# Side-chain swaps in a minibinder for a bacterial calcium-binding protein

Target, a bacterial calcium-binding protein or one domain of it: MGWYYYLEDNLAFPCKAKCTAKRSISPLKVGEIVEVTGMAPEEECMHEMFVEIQWKKQKLAVPLSQLKGISVTDETKQAIEDWHYWVSMGYQF

Starting binder, 69 residues: SRIYELIARFRADEAREVAREIIRELVGEPRSVTVERIERDGRGRIYITLEVVDEDGDPWRVIQIVEPN

Predicted complex (target, then binder):
Amino acid sequence: MGWYYYLEDNLAFPCKAKCTAKRSISPLKVGEIVEVTGMAPEEECMHEMFVEIQWKKQKLAVPLSQLKGISVTDETKQAIEDWHYWVSMGYQF
Amino acid sequence: SRIYELIARFRADEAREVAREIIRELVGEPRSVTVERIERDGRGRIYITLEVVDEDGDPWRVIQIVEPN
Repeated sequence: MGWYYYLEDNLAFPCKAKCTAKRSISPLKVGEIVEVTGMAPEEECMHEMFVEIQWKKQKLAVPLSQLKGISVTDETKQAIEDWHYWVSMGYQF
Repeated sequence: SRIYELIARFRADEAREVAREIIRELVGEPRSVTVERIERDGRGRIYITLEVVDEDGDPWRVIQIVEPN
């Protein structure tokens, strides 16, 4: 799928991110800061993009849509913003 | 890890219990934690999806990634 490989190519890991929204498939609360360590496997991204995070000594998969990059490269910032825009338009892939 | 080893040795009930206890510690005394799904990815890691009903009664899920080391 095009979005998965675009994000994989343009997200620089590891990076710090802040949770900006609650999601029912994530324990993160708004304001929490996490380290993002990679994309989840493509098979886990069939309906939306997940990233892998290190959180409280555990590795979790959480939706990319709930995260905003902190002090990331311009490339990573743009890629995350592109995904947020796509989700905001109500598109699915 | 302990969960990975238990699953590899076909001790799935014990693996589920360890996963539940880890999540209880992470999220702080939920009303319940239930293992919904265990999957392997193409690189041999294990993805565990757990449903949590928090102390306020709100349900949500956690996807825990379990590695061999």

The binder's third strand runs along target residues K59 to A61 and the target loop spanning S24 to P27. Its second helix meets target W55, K56 and Q58, while its first two strands face target P41, E44 and E52.

All structures and outcomes here reflect a prediction model's picture of the interface rather than laboratory measurements. Each variant is made from, and compared with, the best design so far, called the baseline. Swapped positions always belong to the binder.

## Variant 1: W to V at position 60

Problem: What does a smaller side chain do here on the third strand?

Solution: Predicted binding is reduced. Tryptophan rests against target S24 and P27, whereas valine only grazes that loop, suggesting a loss of useful packing.

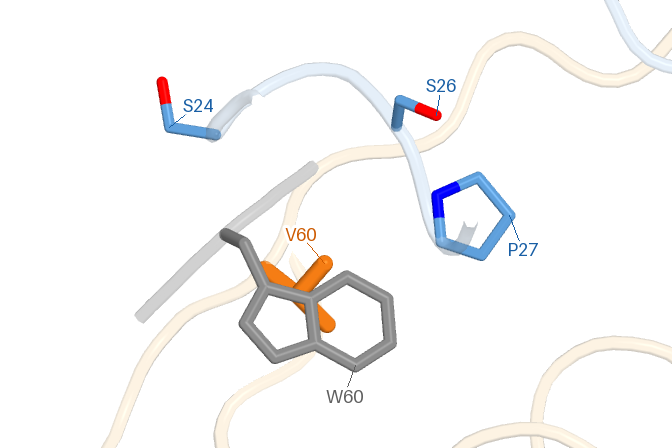
W to V at position 60, with the old side chain gray, the new one orange, and target S24, S26 and P27 blue. Throughout, dashed lines are the polar contacts of just the one model drawn; the discussion ignores those that don't recur across predictions.

## Variant 2: E to R at position 39, Y to F at position 47, E to P at position 67

Problem: How do two strand swaps and a loop proline combine?

Solution: They are predicted to be neutral, and the baseline stays. Binder R39 replaces a like-charge pairing with a salt bridge to target E44. However, F47 loses the hydrogen bond to target E52, and P67 loses the salt bridge to target K59. Gains and losses may cancel.

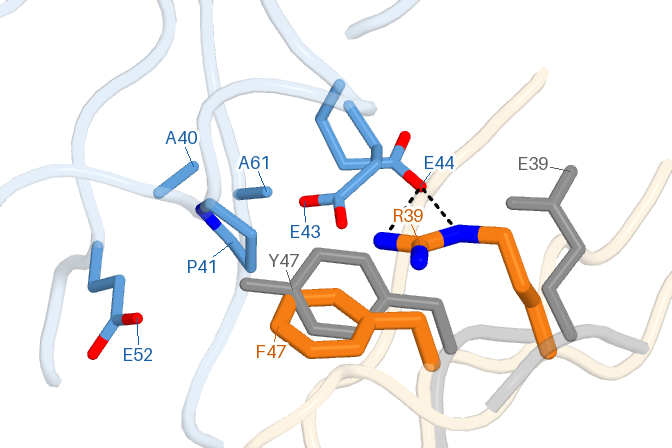
Y to F at position 47 and E to R at position 39, near target P41, E44 and E52.

## Variant 3: L to R at position 26

Problem: How does the second helix take a positive charge here?

Solution: The variant comes out behind in the prediction. Leucine lies against target W55, K56 and Q58. Arginine keeps W55 but turns to target P27, K29 and E32 in a shifted pose. Its salt bridge to E32 apparently cannot offset the lost packing and the like charge of K29.

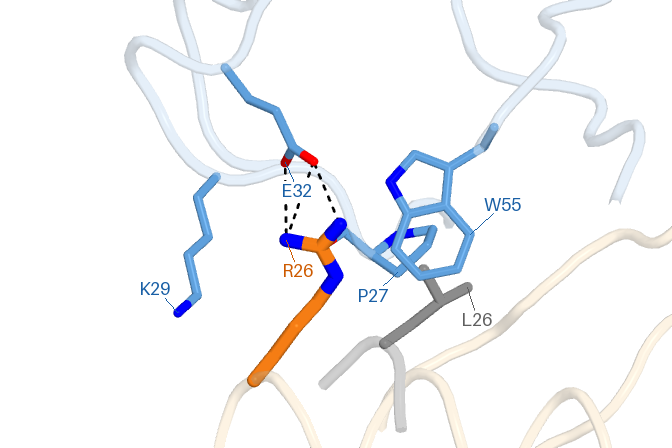
L to R at position 26, with the old binder overlaid on the new pose, near target P27, K29, E32 and W55.

## Variant 4: R to A at position 61

Problem: What follows from trimming this third-strand side chain?

Solution: The swap is predicted to be severely damaging. Arginine touches target I25 while its backbone hydrogen-bonds to target S24 and S26. With alanine, the binder cannot be placed reliably. Alanine could form the same backbone bonds, so lost packing or its weaker preference for strands may be responsible.

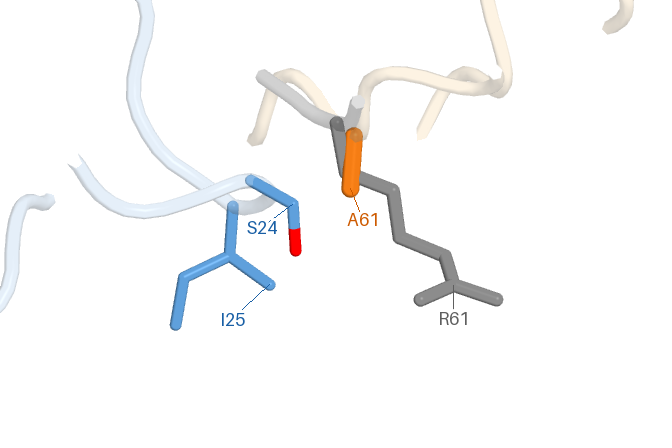
R to A at position 61, beside target S24 and I25.

## Variant 5: G to A at position 42

Problem: Does adding a methyl group to this loop matter?

Solution: It is predicted to diminish binding. Glycine only brushes target E43 and alanine has no lasting partner, so the contacts leave the result unexplained.

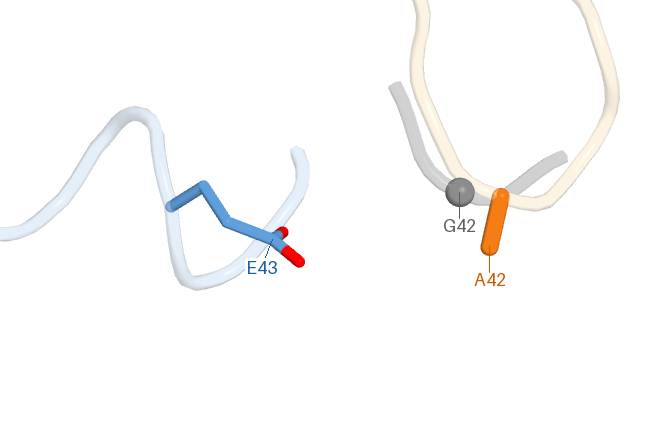
G to A at position 42, near target E43.

## Variant 6: Y to H at position 47

Problem: How does a different ring fare on the second strand?

Solution: Histidine is predicted to be deleterious. It still meets target P41 and E44, but its hydrogen bond goes to E44 instead of target E52. The smaller, more polar ring may cover this patch less well.

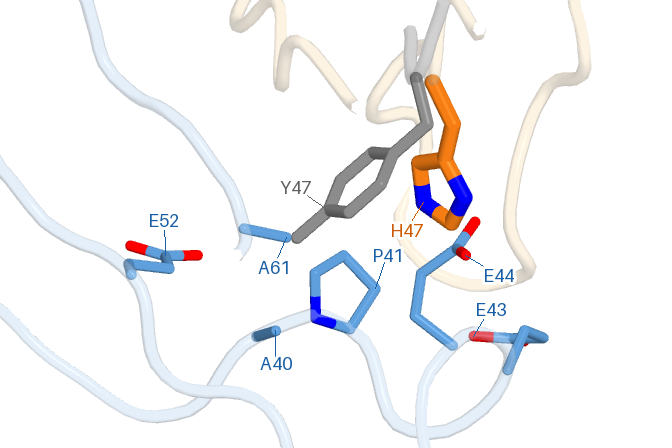
Y to H at position 47, among target P41, E44 and E52.

## Variant 7: R to E at position 2, T to E at position 49, I to V at position 65

Problem: What do two new acids and a shorter third-strand side chain do?

Solution: Predicted binding is greatly reduced, with no dependable complex. In the baseline, binder R2 (first helix) and T49 (second strand) lack steady target contacts, while I65 nestles among target E52, K59, L60 and A61. Shortening I65 could matter, as could adding negative charge against an acidic target, but neither is isolated.

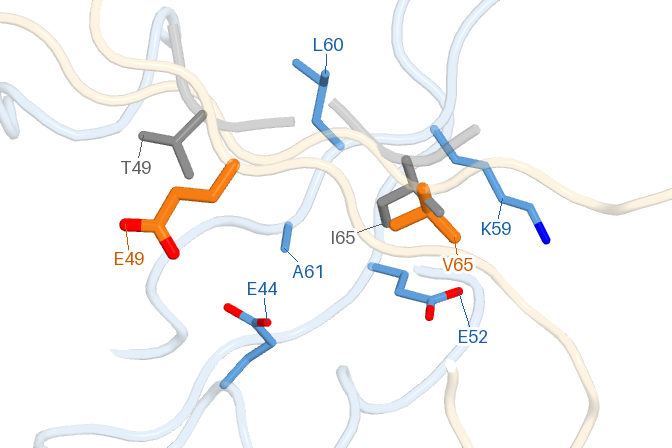
I to V at position 65 and T to E at position 49, with target E44, E52 and K59 to A61.

## Variant 8: I to F at position 63

Problem: Does an aromatic ring suit the middle of the third strand?

Solution: This variant falls far behind in the prediction. Isoleucine fits against target I25, F50 and A61 and pairs with the A61 backbone. Phenylalanine yields no trustworthy arrangement, perhaps because its bulk obstructs strand pairing.

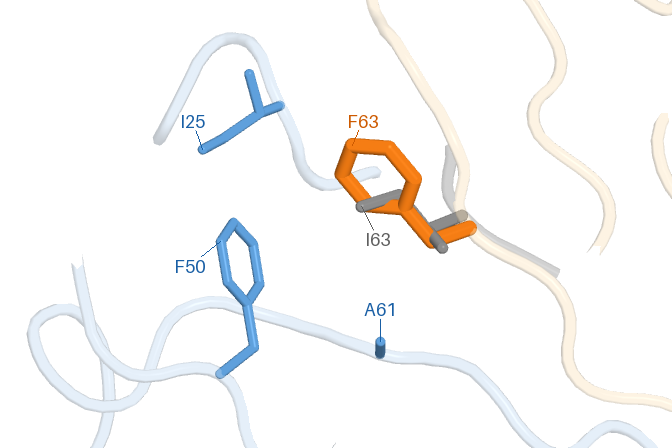
I to F at position 63, with target I25, F50 and A61.

## Variant 9: Q to L at position 64

Problem: What happens when this third-strand residue turns nonpolar?

Solution: The swap is predicted to boost binding and joins the baseline. Glutamine hydrogen-bonds to target Q58 and leans on target L60, while leucine only skims target K59 and L60. Elsewhere, binder Y47 gains contact with target A40 and A61, so the benefit may come indirectly from how the binder settles.

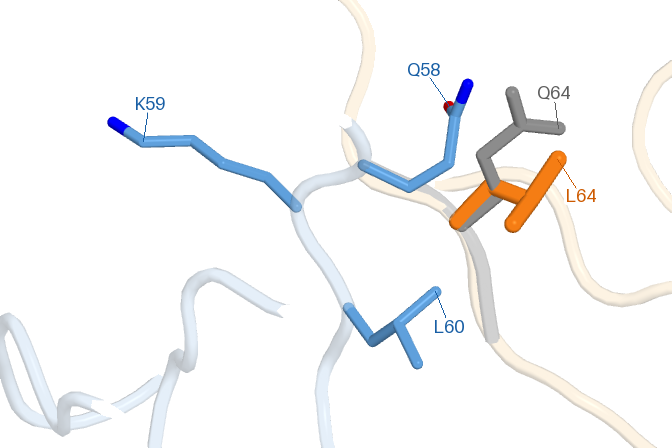
Q to L at position 64, beside target Q58, K59 and L60.

## Variant 10: R to D at position 16, E to H at position 39, Y to F at position 47

Problem: How does a helix charge reversal combine with two strand swaps?

Solution: Predicted binding is unchanged, so none is kept. Binder position 16 has no steady target contact either way. H39 removes a like charge and touches target E43 and E44, while F47 gives up the hydrogen bond to target E52. Their separate effects are unresolved.

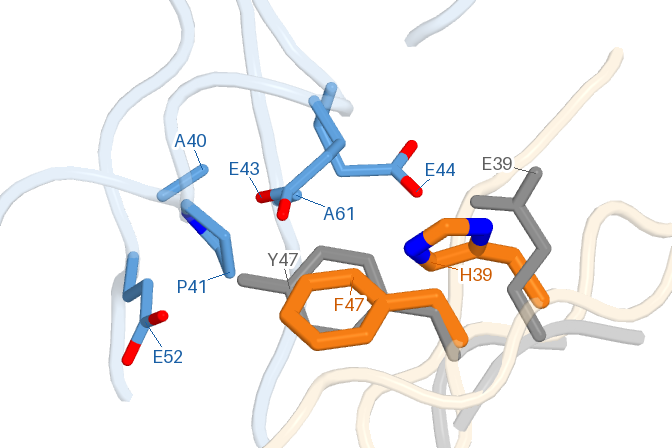
Y to F at position 47 and E to H at position 39, near target P41, E43, E44 and E52.

## Variant 11: V to D at position 62

Problem: How does an acid fare at this third-strand position?

Solution: It is predicted to be highly deleterious, leaving no reliable placement. Valine sits against target P27 and L60, nonpolar neighbours that would probably compensate a carboxylate poorly for losing water.

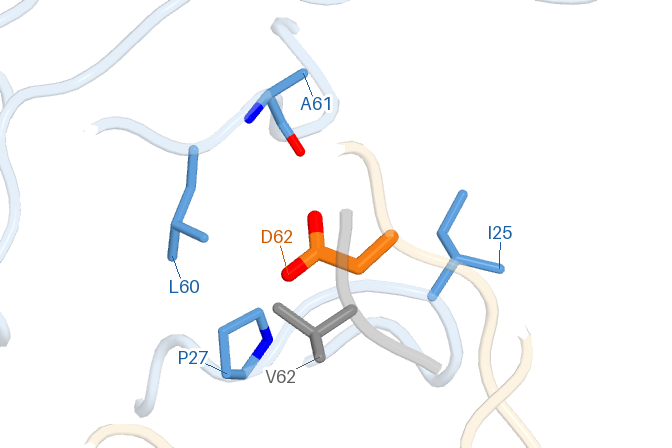
V to D at position 62, among target I25, P27, L60 and A61.

## Variant 12: Y to F at position 47

Problem: What does removing this second-strand hydroxyl do by itself?

Solution: Predicted binding is improved, and F47 is carried forward. The ring stays against target P41 and E44 but loses target A40, A61 and the hydrogen bond to E52. That bond may not have repaid the cost of burying a hydroxyl. Companion swaps may have masked the benefit in variants 2 and 10.

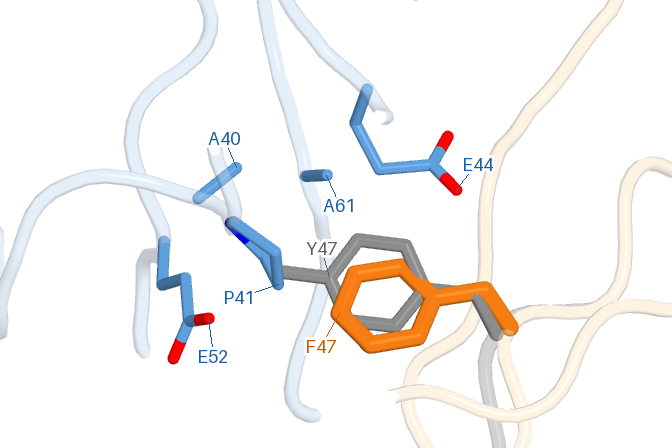
Y to F at position 47, with target A40, P41, E44, E52 and A61.

## Variant 13: F to R at position 10, W to V at position 60, R to Q at position 61

Problem: What comes of one loop swap and two on the third strand?

Solution: Together they are predicted to be advantageous, and all enter the baseline. Binder position 10 still has no steady target contact. V60 meets target S26 instead of S24 and P27, and Q61 preserves arginine's backbone bonds and its contact with target I25. Valine alone was unfavorable in variant 1, so context seems to matter, and no single swap can take the credit.

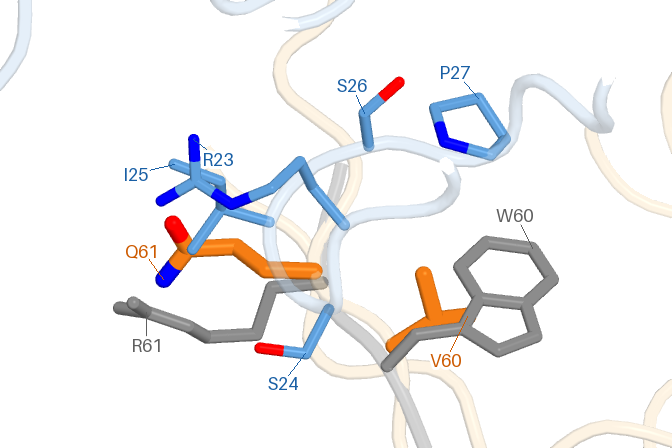
R to Q at position 61 and W to V at position 60, along target R23 to P27.

## Variant 14: E to R at position 39

Problem: What does this first-strand charge reversal do alone?

Solution: It is predicted to be neutral and is not kept. Arginine forms a salt bridge with target E44, where glutamate faced a like charge. Water may screen both interactions.

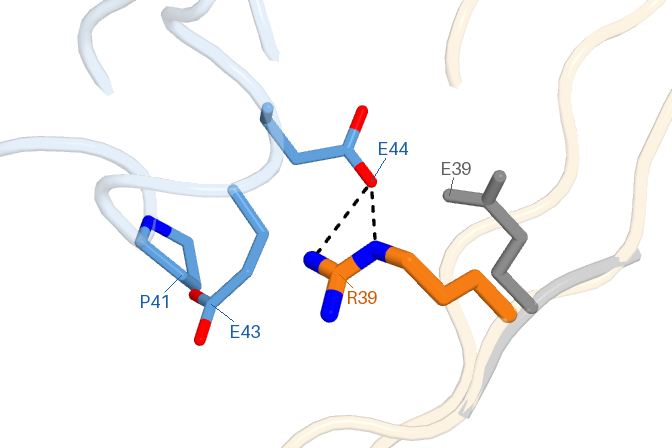
E to R at position 39, near target P41, E43 and E44.

## Variant 15: E to D at position 25

Problem: Does the length of this second-helix acid matter?

Solution: Predicted binding is unchanged, as is the baseline. Glutamate grazes target K56 and Q58, and aspartate only K56, so little seems to be at stake.

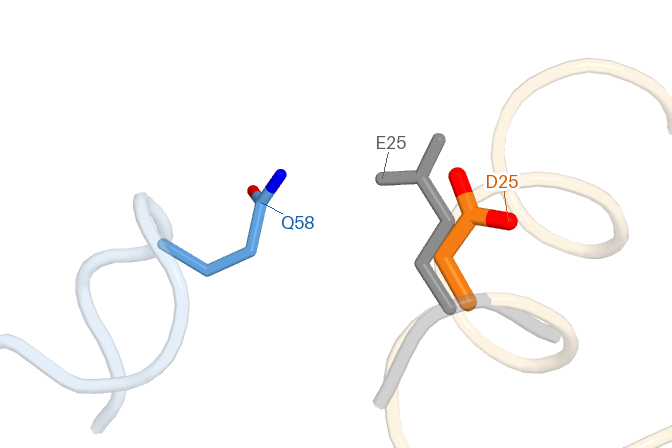
E to D at position 25, near target Q58.

## Variant 16: E to R at position 39, G to K at position 42, E to N at position 51

Problem: How does a more positive charge across the first two strands and their loop fare?

Solution: The variant comes out level in the prediction, and the baseline stands. Binder R39 and K42 add salt bridges to target E44 and E43 respectively, apparently worth little. Position 51 has no steady partner before or after.

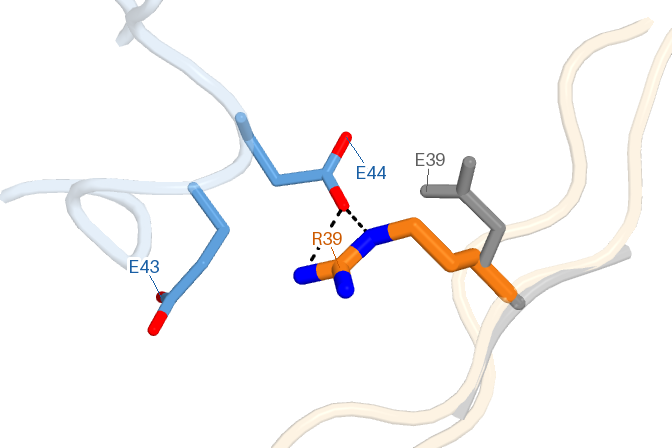
E to R at position 39, beside target E43 and E44.

## Variant 17: E to Y at position 25, I to Y at position 63, I to D at position 65

Problem: What results from one helix swap and two third-strand swaps?

Solution: They are predicted to diminish binding sharply, and no credible complex emerges. Binder E25 is peripheral, but I63 lies against target F50 and A61, and I65 against target E52 and K59 to A61. Crowding by Y63 and repulsion between D65 and target E52 are plausible causes that this variant cannot separate.

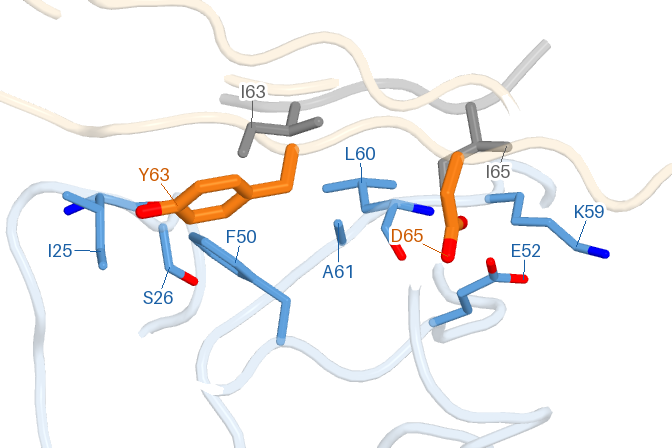
I to D at position 65 and I to Y at position 63, overlaid on the earlier pose, with target F50, E52, K59 and A61.

## Variant 18: G to K at position 42

Problem: What does the loop lysine do on its own?

Solution: It is predicted to be tolerated, without gain, and is not kept. Lysine adds a salt bridge to target E43 where glycine has no steady contact. This suggests that alanine's earlier setback does not reflect a strict need for glycine.

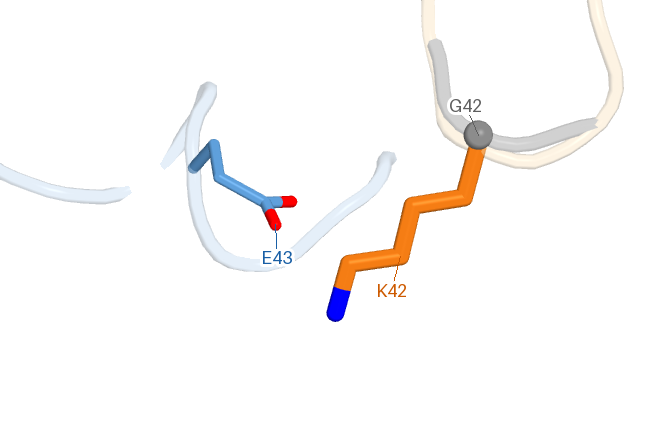
G to K at position 42, beside target E43.

## Variant 19: V to I at position 27

Problem: How does an extra carbon affect this second-helix position?

Solution: Predicted binding holds steady, and valine stays. Valine rests on target P27, while isoleucine lightly touches target P27 and W55, apparently an even trade.

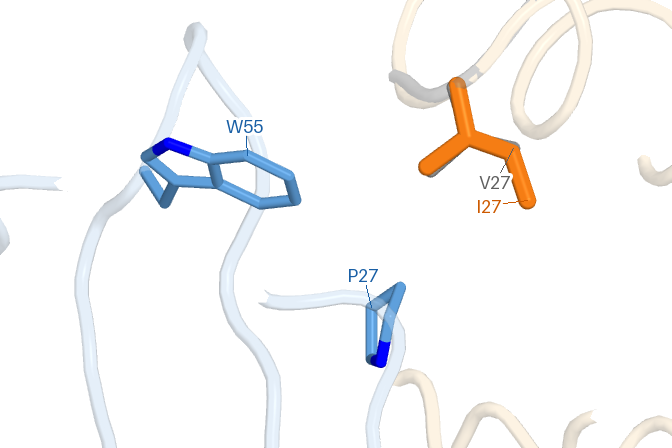
V to I at position 27, near target P27 and W55.

## The best design and what the target wants

Variant 13 is the best design, far ahead of the start in the prediction. It carries R10, F47, V60, Q61 and L64.

Final sequence: SRIYELIARRRADEAREVAREIIRELVGEPRSVTVERIERDGRGRIFITLEVVDEDGDPVQVILIVEPN

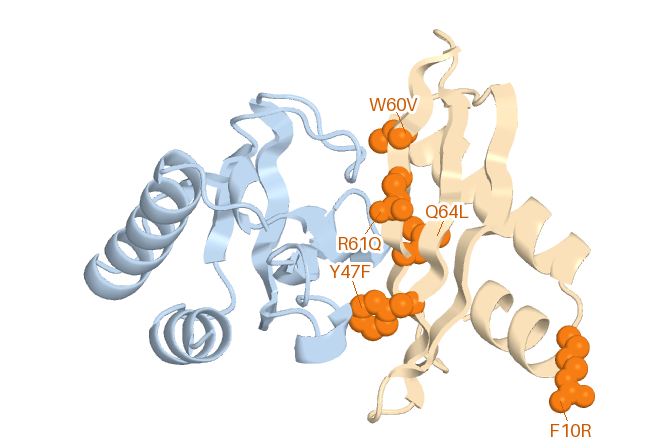
The final complex, with the target pale blue, the binder pale orange and side chains that differ from the start as orange spheres.

The predictions favor a binder strand that pairs its backbone with target S24, S26, K59 and A61 and presents branched, nonpolar side chains: V62, I63, L64 and I65. Binder position 61 accommodates the long side chains of arginine or glutamine against target I25, while the choice at position 60 appears to depend on context. On the flanks, they favor binder L26 against target W55, K56 and Q58, and binder F47 against target P41 and E44.

They disfavor aspartate at binder position 62, phenylalanine at 63, alanine at 61 or 42, arginine at 26 and histidine at 47. Replacing I65 looks risky, though it changes only alongside other swaps. Extra salt bridges to target E43 and E44 bring no predicted gain, so strand pairing and well-fitted nonpolar side chains appear to count for more.